The target is a DUF3572 family protein from Ahrensiaceae, possibly a single domain of it: MTPLSHTAAEALALAGLARLAADDELLLRFCELTGILSNEMREAATQPNFLPGVLDFYLAHEPDLLDWARGDDFPPEHVMAARYALAPEDMAGMQ

The starting binder is a nanobody (VHH), numbered sequentially rather than by an antibody scheme: QVQLQESGGGLVQAGGSLRLSCAASGNPSIIDSMGWYRQAPGKEREFVAAIIWDLATHYADSVKGRFTISRDNAKNTVYLQMNSLKPEDTAVYYCASINLKYWGQGTQVTVSS

Modelled complex:
């Protein structure tokens, strides 16, 4: 797996968020799966785990991930690389 | 064809303010989600701010509370209001589409002490 810099991973996650924001059905599914209400989205987006959560949504839904990668012309494996780069502590820690 | 043009850069003293503009043409939807990046000589390009539709804004920690990104759909323009400028903010500032496929040519910001 090719590593991504933190800046590149952040940029990819923001692009994924922009795709959610542009697609009412995709955004609704994201909100349903995460429990975030639409009027809470701006506040939720300030949290440090938000962008990793956007990537986790796509990683759990391969058809959406592949559609995104095709549309923006990037290798789909970059989504997992970005997830690792943004929040390795979240993937390692349990309480 | 998508074109992005930055403007509003210049020389300013520390503590001052500038407003950068990024005017878009060729695709009216491109400003729905956009980002600002900057690059100082000898450094890697770094993220500054992004606006995502009416859903969210996101800022680098180094600029939070000092910079504000905004959009004027009628003018097809995204802005970066930069307040409380510091010498370390000196860089070429670029606007870019959110998926990074389109970039402006950059505008120089120089903050003197």
């Amino acid at each position: 797996m090719t590593p991504l810099s933190h800046t590149a991973a952040e940029a990819l996650a923001l692009a994924g968020l922009a795709r959610l924001a542009a697609d009412d059905e995709l955004l609704l599914r994201f909100c349903e799966l995460t429990g975030i209400l639409s009027n809470e989205m701006r506040e939720a987006a300030t949290q440090p785990n938000f962008l990793p959560g956007v990537l986790d949504f796509y990683l759990a839904h391969e058809p959406d991930l592949l559609d995104w990668a095709r549309g923006d012309d990037f290798p789909p494996e970059h989504v997992m690389a970005a997830r690792y780069a943004l929040a390795p502590e979240d993937m390692a820690g349990m309480q | 064809q998508v074109q992005l043009q930055e403007s509003g850069g210049g020389l300013v003293q520390a503590g001052g303010s500038l407003r950068l503009s990024c005017a878009a043409s060729g695709n009216p939807s491109i400003i729905d989600s956009m980002g600002w990046y900057r690059q100082a000589p000898g450094k890697e390009r770094e993220f500054v701010a992004a606006i995502i539709w009416d859903l969210a804004t996101h800022y680098a920690d180094s600029v939070k509370g000092r910079f504000t990104i905004s959009r004027d759909n009628a003018k097809n323009t995204v802005y970066l209001q930069m307040n409380s400028l510091k010498p370390e903010d000196t860089a070429v500032y670029y606007c870019a589409s959110i998926n990074l496929k389109y970039w402006g040519q950059g505008t120089q910001v120089t903050v003197s002490s």

The site is helical and largely nonpolar. Target L14, A15, L17, A18 and A21 form a stripe along one helix, with M41 and L51 nearby and charged E10, R42 and D72 around it. The binder covers this stripe with CDR2 and CDR3, helped by framework F47. All structures and outcomes here are computational predictions, not measurements. Each variant is compared with the reference, the best design up to that point.

## Variant 1: W53S and I98V

Binder W53, in CDR2, rests against target A21 and A22, while I98, in CDR3, covers target L14, A15 and A18. Shrinking both is computed to be favorable, and this variant becomes the reference. S53 only grazes A21, and V98 keeps A15 and A18. Binder I52 picks up target L14, though binder F47 leaves target E10. Less bulk may let the loops settle against the helix, but neither edit can be credited alone.

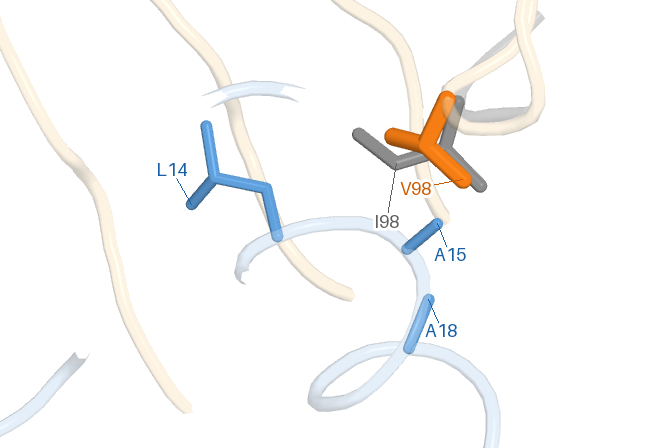
I98V beside target L14, A15 and A18, with the old side chain gray, the new one orange and target residues blue. The close-ups each come from a single predicted structure, whose polar contacts are dashed; the text counts only contacts that most of the models share.

## Variant 2: I52V

Binder I52, in CDR2, lies across target L14, L17 and A18. Removing one methyl group is expected to reduce affinity, so isoleucine stays. Valine reaches the same residues, but binder V98 loses target A15. The shorter side chain probably fills this space less snugly.

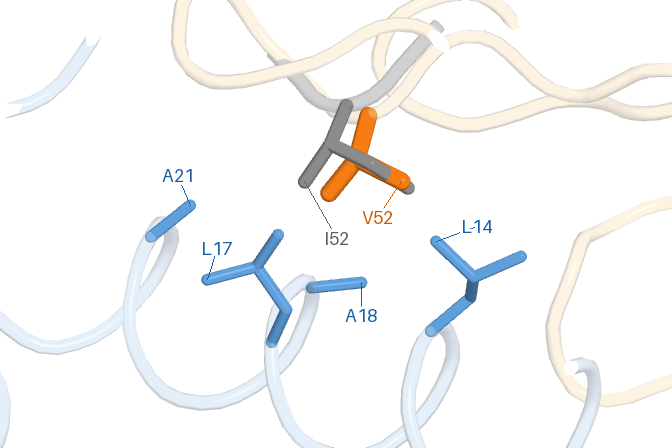
I52V with target L14, L17, A18 and A21.

## Variant 3: I52F and N99R

Here I52 becomes aromatic, and CDR3's N99, which hydrogen-bonds to target D72, becomes arginine. The pair is computed to be strongly unfavorable. No reliable binding pose emerges, so there are no contacts to read. Arginine could complement aspartate in principle, but either larger residue may not fit.

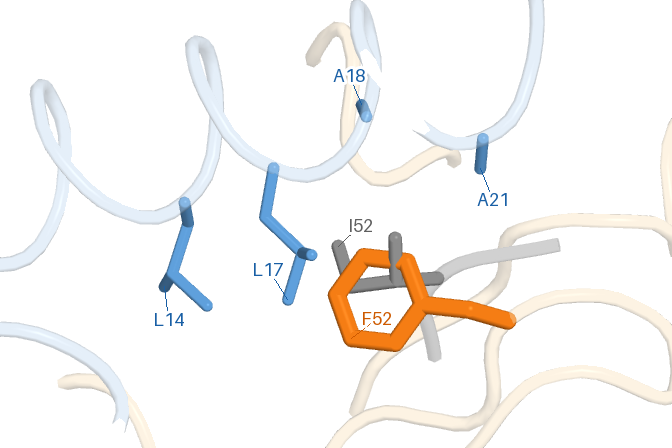
I52F with target L14, L17, A18 and A21.

## Variant 4: S53D and K101R

Binder S53 skims target A21, and K101, in CDR3, lies against target D72 and hydrogen-bonds to the backbone of G71. Predicted affinity is essentially unchanged, and the reference stands. D53 sits closer against A21, while R101 only brushes target D72 and D73. Both positions may be tolerant, or a gain may cancel a loss.

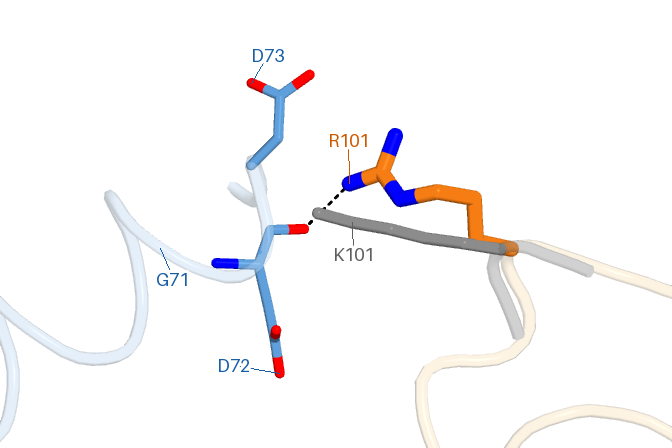
K101R near target G71, D72 and D73.

## Variant 5: S33L and V98A

Binder S33, in CDR1, has only marginal contact with target A18, whereas V98 sits on A15 and A18. Enlarging the first and trimming the second is expected to reduce affinity sharply. The complex cannot be modelled with confidence. Leucine might crowd the helix, or alanine might leave a gap.

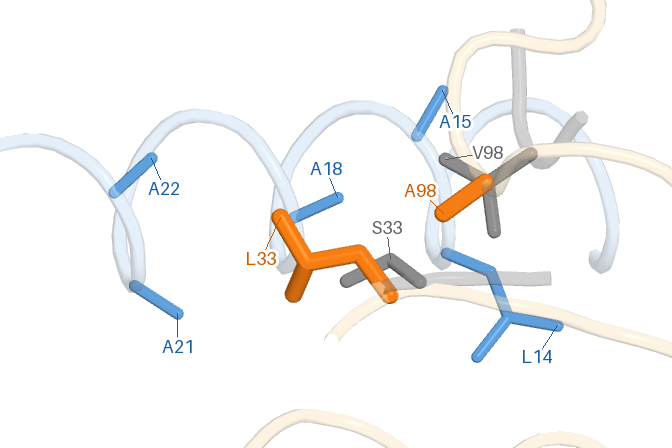
V98A and S33L with target L14, A15, A18, A21 and A22.

## Variant 6: S53L and A56F

Two lightly engaged CDR2 residues grow: S53, near target A21, and A56, near target L17 and A45. This is computed to be very unfavorable. L53 does reach A21 and A22, and F56 meets target L17, M41, R42 and A45. However, binder I52 loses L14, and binder L55 loses A21 and M41, suggesting that the added bulk displaces the loop's existing packing.

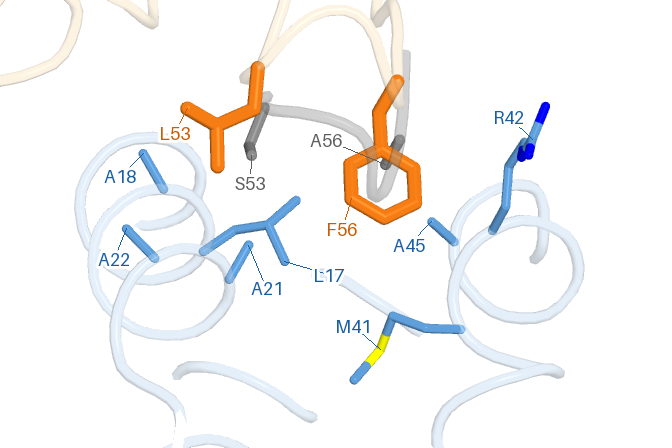
A56F and S53L among target L17, A18, A21, A22, M41, R42 and A45.

## Variant 7: N99V

Binder N99 touches and hydrogen-bonds to target D72. A valine here is expected to reduce affinity substantially. It cannot make that bond and barely reaches target A15 and D72. Binder K101 also loses target G71 and D72, and binder H58 loses its bond to target E10, although F47 regains contact there. The spread of changes suggests that asparagine helps position CDR3.

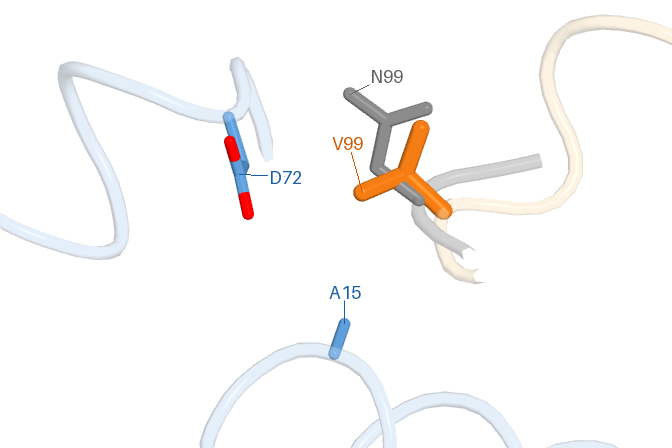
N99V with target A15 and D72.

## Variant 8: I52V and N99D

Valine again replaces I52 over target L14, L17 and A18, while N99, the partner of target D72, becomes acidic. The combination is computed to be unfavorable. V52 misses L14, D99 only grazes target A15, and binder K101 loses its bond to target G71. Repulsion between the aspartates is plausible, but I52V was unfavorable alone, so the cost of N99D is uncertain.

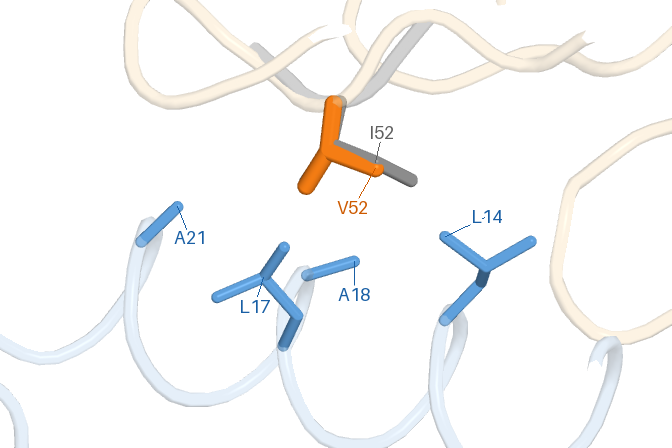
I52V alongside target L14, L17, A18 and A21.

## Variant 9: S33G and I52W

Binder S33, just touching target A18, loses its side chain, and I52, on the nonpolar stripe, becomes tryptophan. The variant is expected to reduce affinity greatly and yields no dependable pose. As with phenylalanine, a ring at 52 may be too large, though glycine could also loosen CDR1.

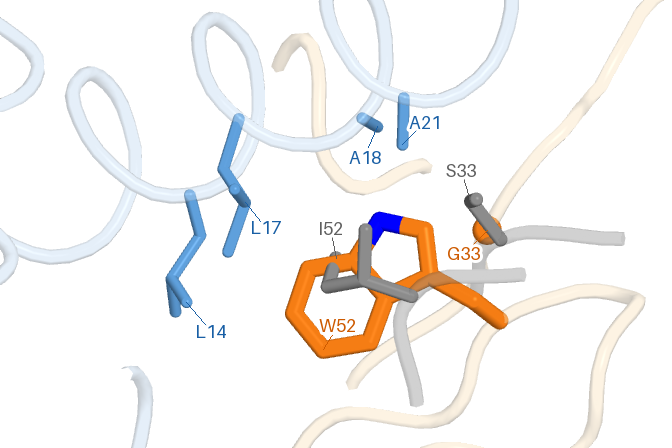
I52W and S33G with target L14, L17, A18 and A21.

## Variant 10: M34V and K101H

Binder M34, in CDR1, has no consistent target contact, while K101 engages target G71 and D72. Together these edits are expected to enhance affinity, and both enter the reference. H101 lies against D72 and hydrogen-bonds to its backbone, and binder F47 returns to target E10. V34 still has no steady contact. The compact histidine may suit this edge, but an indirect effect of valine is also possible.

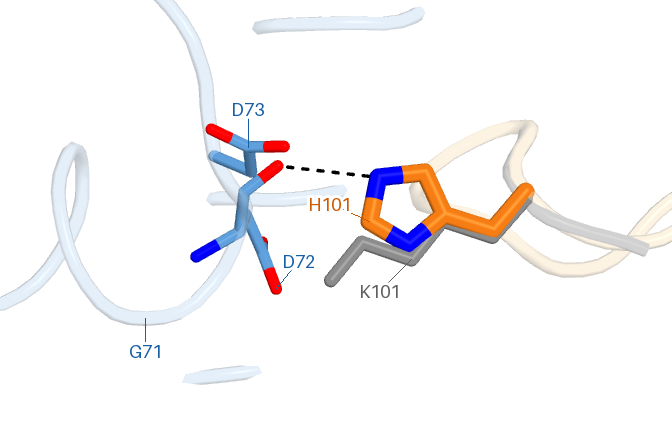
K101H beside target G71, D72 and D73.

## Variant 11: A56Y

Binder A56 makes glancing contact with target L17, R42 and A45. Tyrosine in its place is computed to be strongly unfavorable. The ring reaches target L14, L17, A45, F50 and L51, yet binder L55 loses target L27. As with A56F, it probably wedges into a space that suits a small residue.

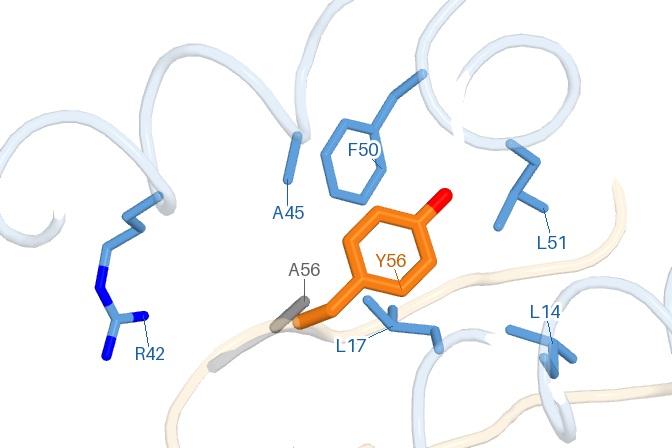
A56Y among target L14, L17, R42, A45, F50 and L51.

## Variant 12: H58L

Binder H58, in CDR2, hydrogen-bonds to target E10 and rests on L14 and L51. Leucine is computed to be favorable and is carried forward. It gives up that bond but nestles among target L14, A45, F50 and L51, a nonpolar pocket that likely prefers an aliphatic side chain. The binder's framework adds backbone-mediated hydrogen bonds, from R45 to target T7 and from K64 to target T46. Binder N99 and H101 both ease off target D72, so close contact there is apparently dispensable in this setting.

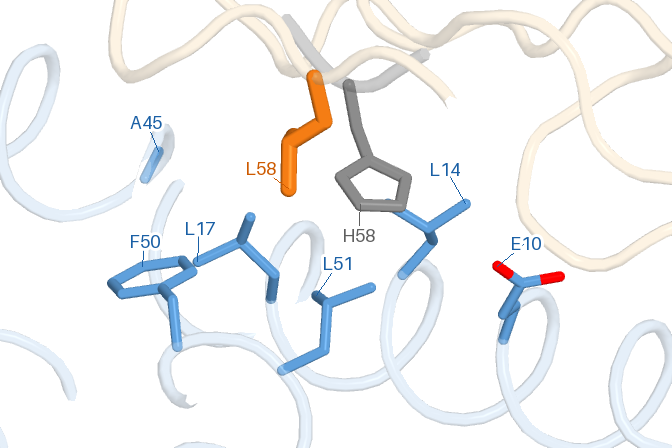
H58L with target E10, L14, L17, A45, F50 and L51.

## Variant 13: A56V and V98L

Binder A56 now skims target R42 and A45, and V98 holds target A15 and A18. Modestly enlarging both is expected to reduce affinity by a wide margin. V56 meets target M41, R42 and A45, but L98 only brushes L14 and A18. Binder Y37, F47 and A50 lose target T7, E10 and L14, respectively, as though one or both edits prop the surfaces apart.

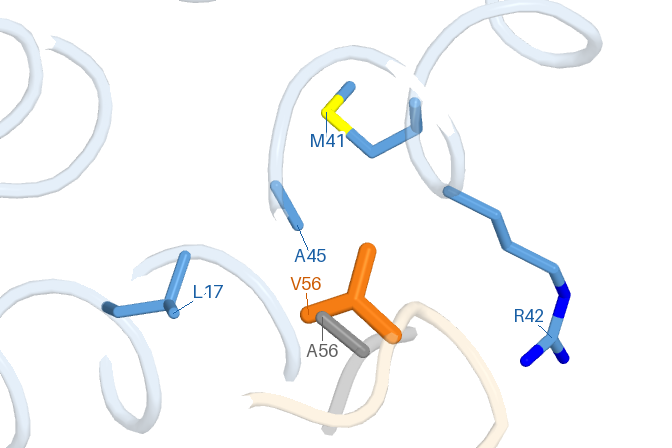
A56V near target L17, M41, R42 and A45.

## Variant 14: S33N and L55A

Binder S33 borders target A18, and L55, in CDR2, fills a hydrophobic patch of target L17, A21, L27 and M41. The double edit is computed to be unfavorable. N33 moves onto A18 as binder V98 leaves it, and A55 barely reaches target A21, M41 and R42. Emptying the patch is a likely cost, though asparagine may contribute.

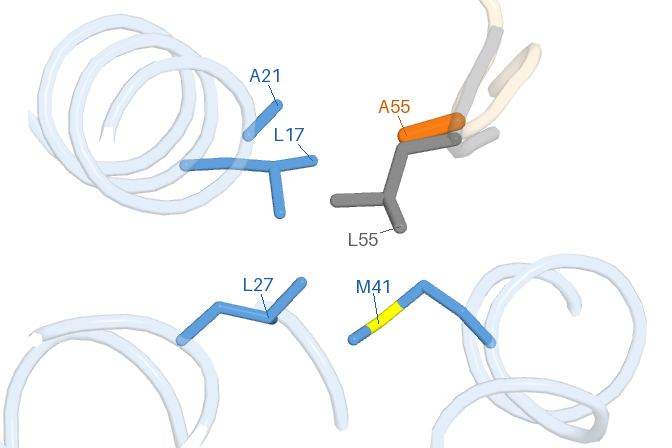
L55A with target L17, A21, L27 and M41.

## Variant 15: L55W

Binder L55, on that same patch, is now enlarged. The edit is expected to reduce affinity markedly. Tryptophan keeps leucine's partners and adds target L20, while binder K64 loses its bond to target T46. These contacts do not explain so large a drop, though the rigid ring may strain the fit.

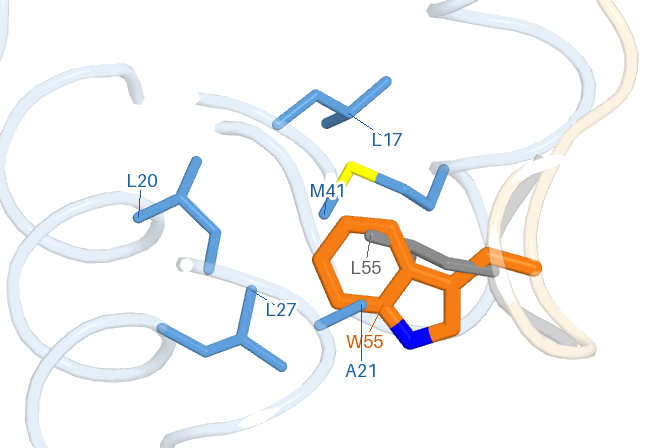
L55W among target L17, L20, A21, L27 and M41.

## Variant 16: I52G and S53D

Binder I52, over target L14, L17 and A18, becomes glycine, and S53, beside target A21, becomes aspartate. This is computed to be highly unfavorable, with no trustworthy pose. Since S53D appeared in a neutral variant, losing the central isoleucine is the likelier cause.

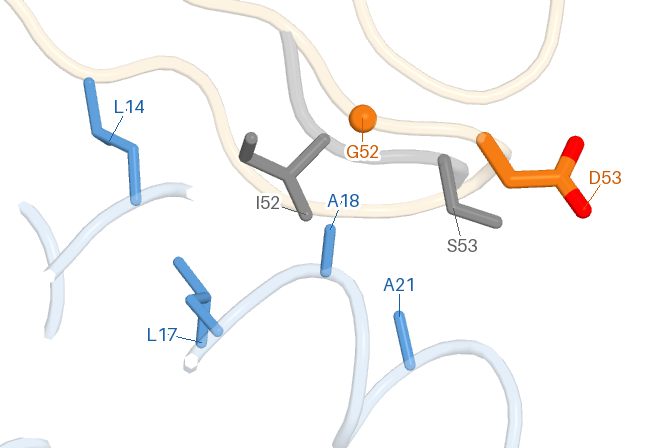
I52G and S53D laid onto the reference's pose, with target L14, L17, A18 and A21.

## What the target wants

The best design is variant 12, which carries M34V, W53S, H58L, I98V and K101H. Its interface is confidently modelled, and its predicted binding is far better than the starting binder's.

Its sequence is: QVQLQESGGGLVQAGGSLRLSCAASGNPSIIDSVGWYRQAPGKEREFVAAIISDLATLYADSVKGRFTISRDNAKNTVYLQMNSLKPEDTAVYYCASVNLHYWGQGTQVTVSS

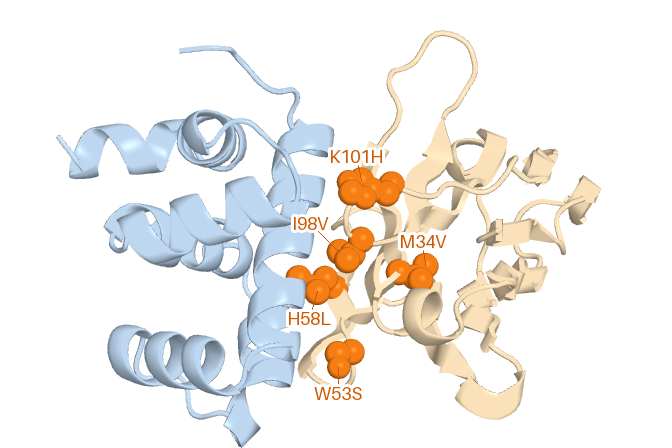
The final complex, with the target pale blue, the binder pale orange and side chains that differ from the start as orange spheres.

The predictions favor medium-sized aliphatic side chains on the target's nonpolar surface. Binder I52 covers target L14, L17 and A18; L55 fills the patch around target L27 and M41; L58 occupies the pocket by target F50 and L51; and V98 sits on target A15 and A18. Binder Y37, F47, A50 and L100 extend this packing along the helix. At the edges, the favored binder keeps S33, S53 and A56 small, with polar N99 and H101 toward target D72, although the evidence for 33, 53 and 101 comes only from paired edits.

The predictions argue against aromatic rings at binder 52, 55 and 56, against shortening 52 or probably 55, and against valine at 99. On this target, a side chain that touches more residues often fares worse, and matching its size to the available space appears to matter more.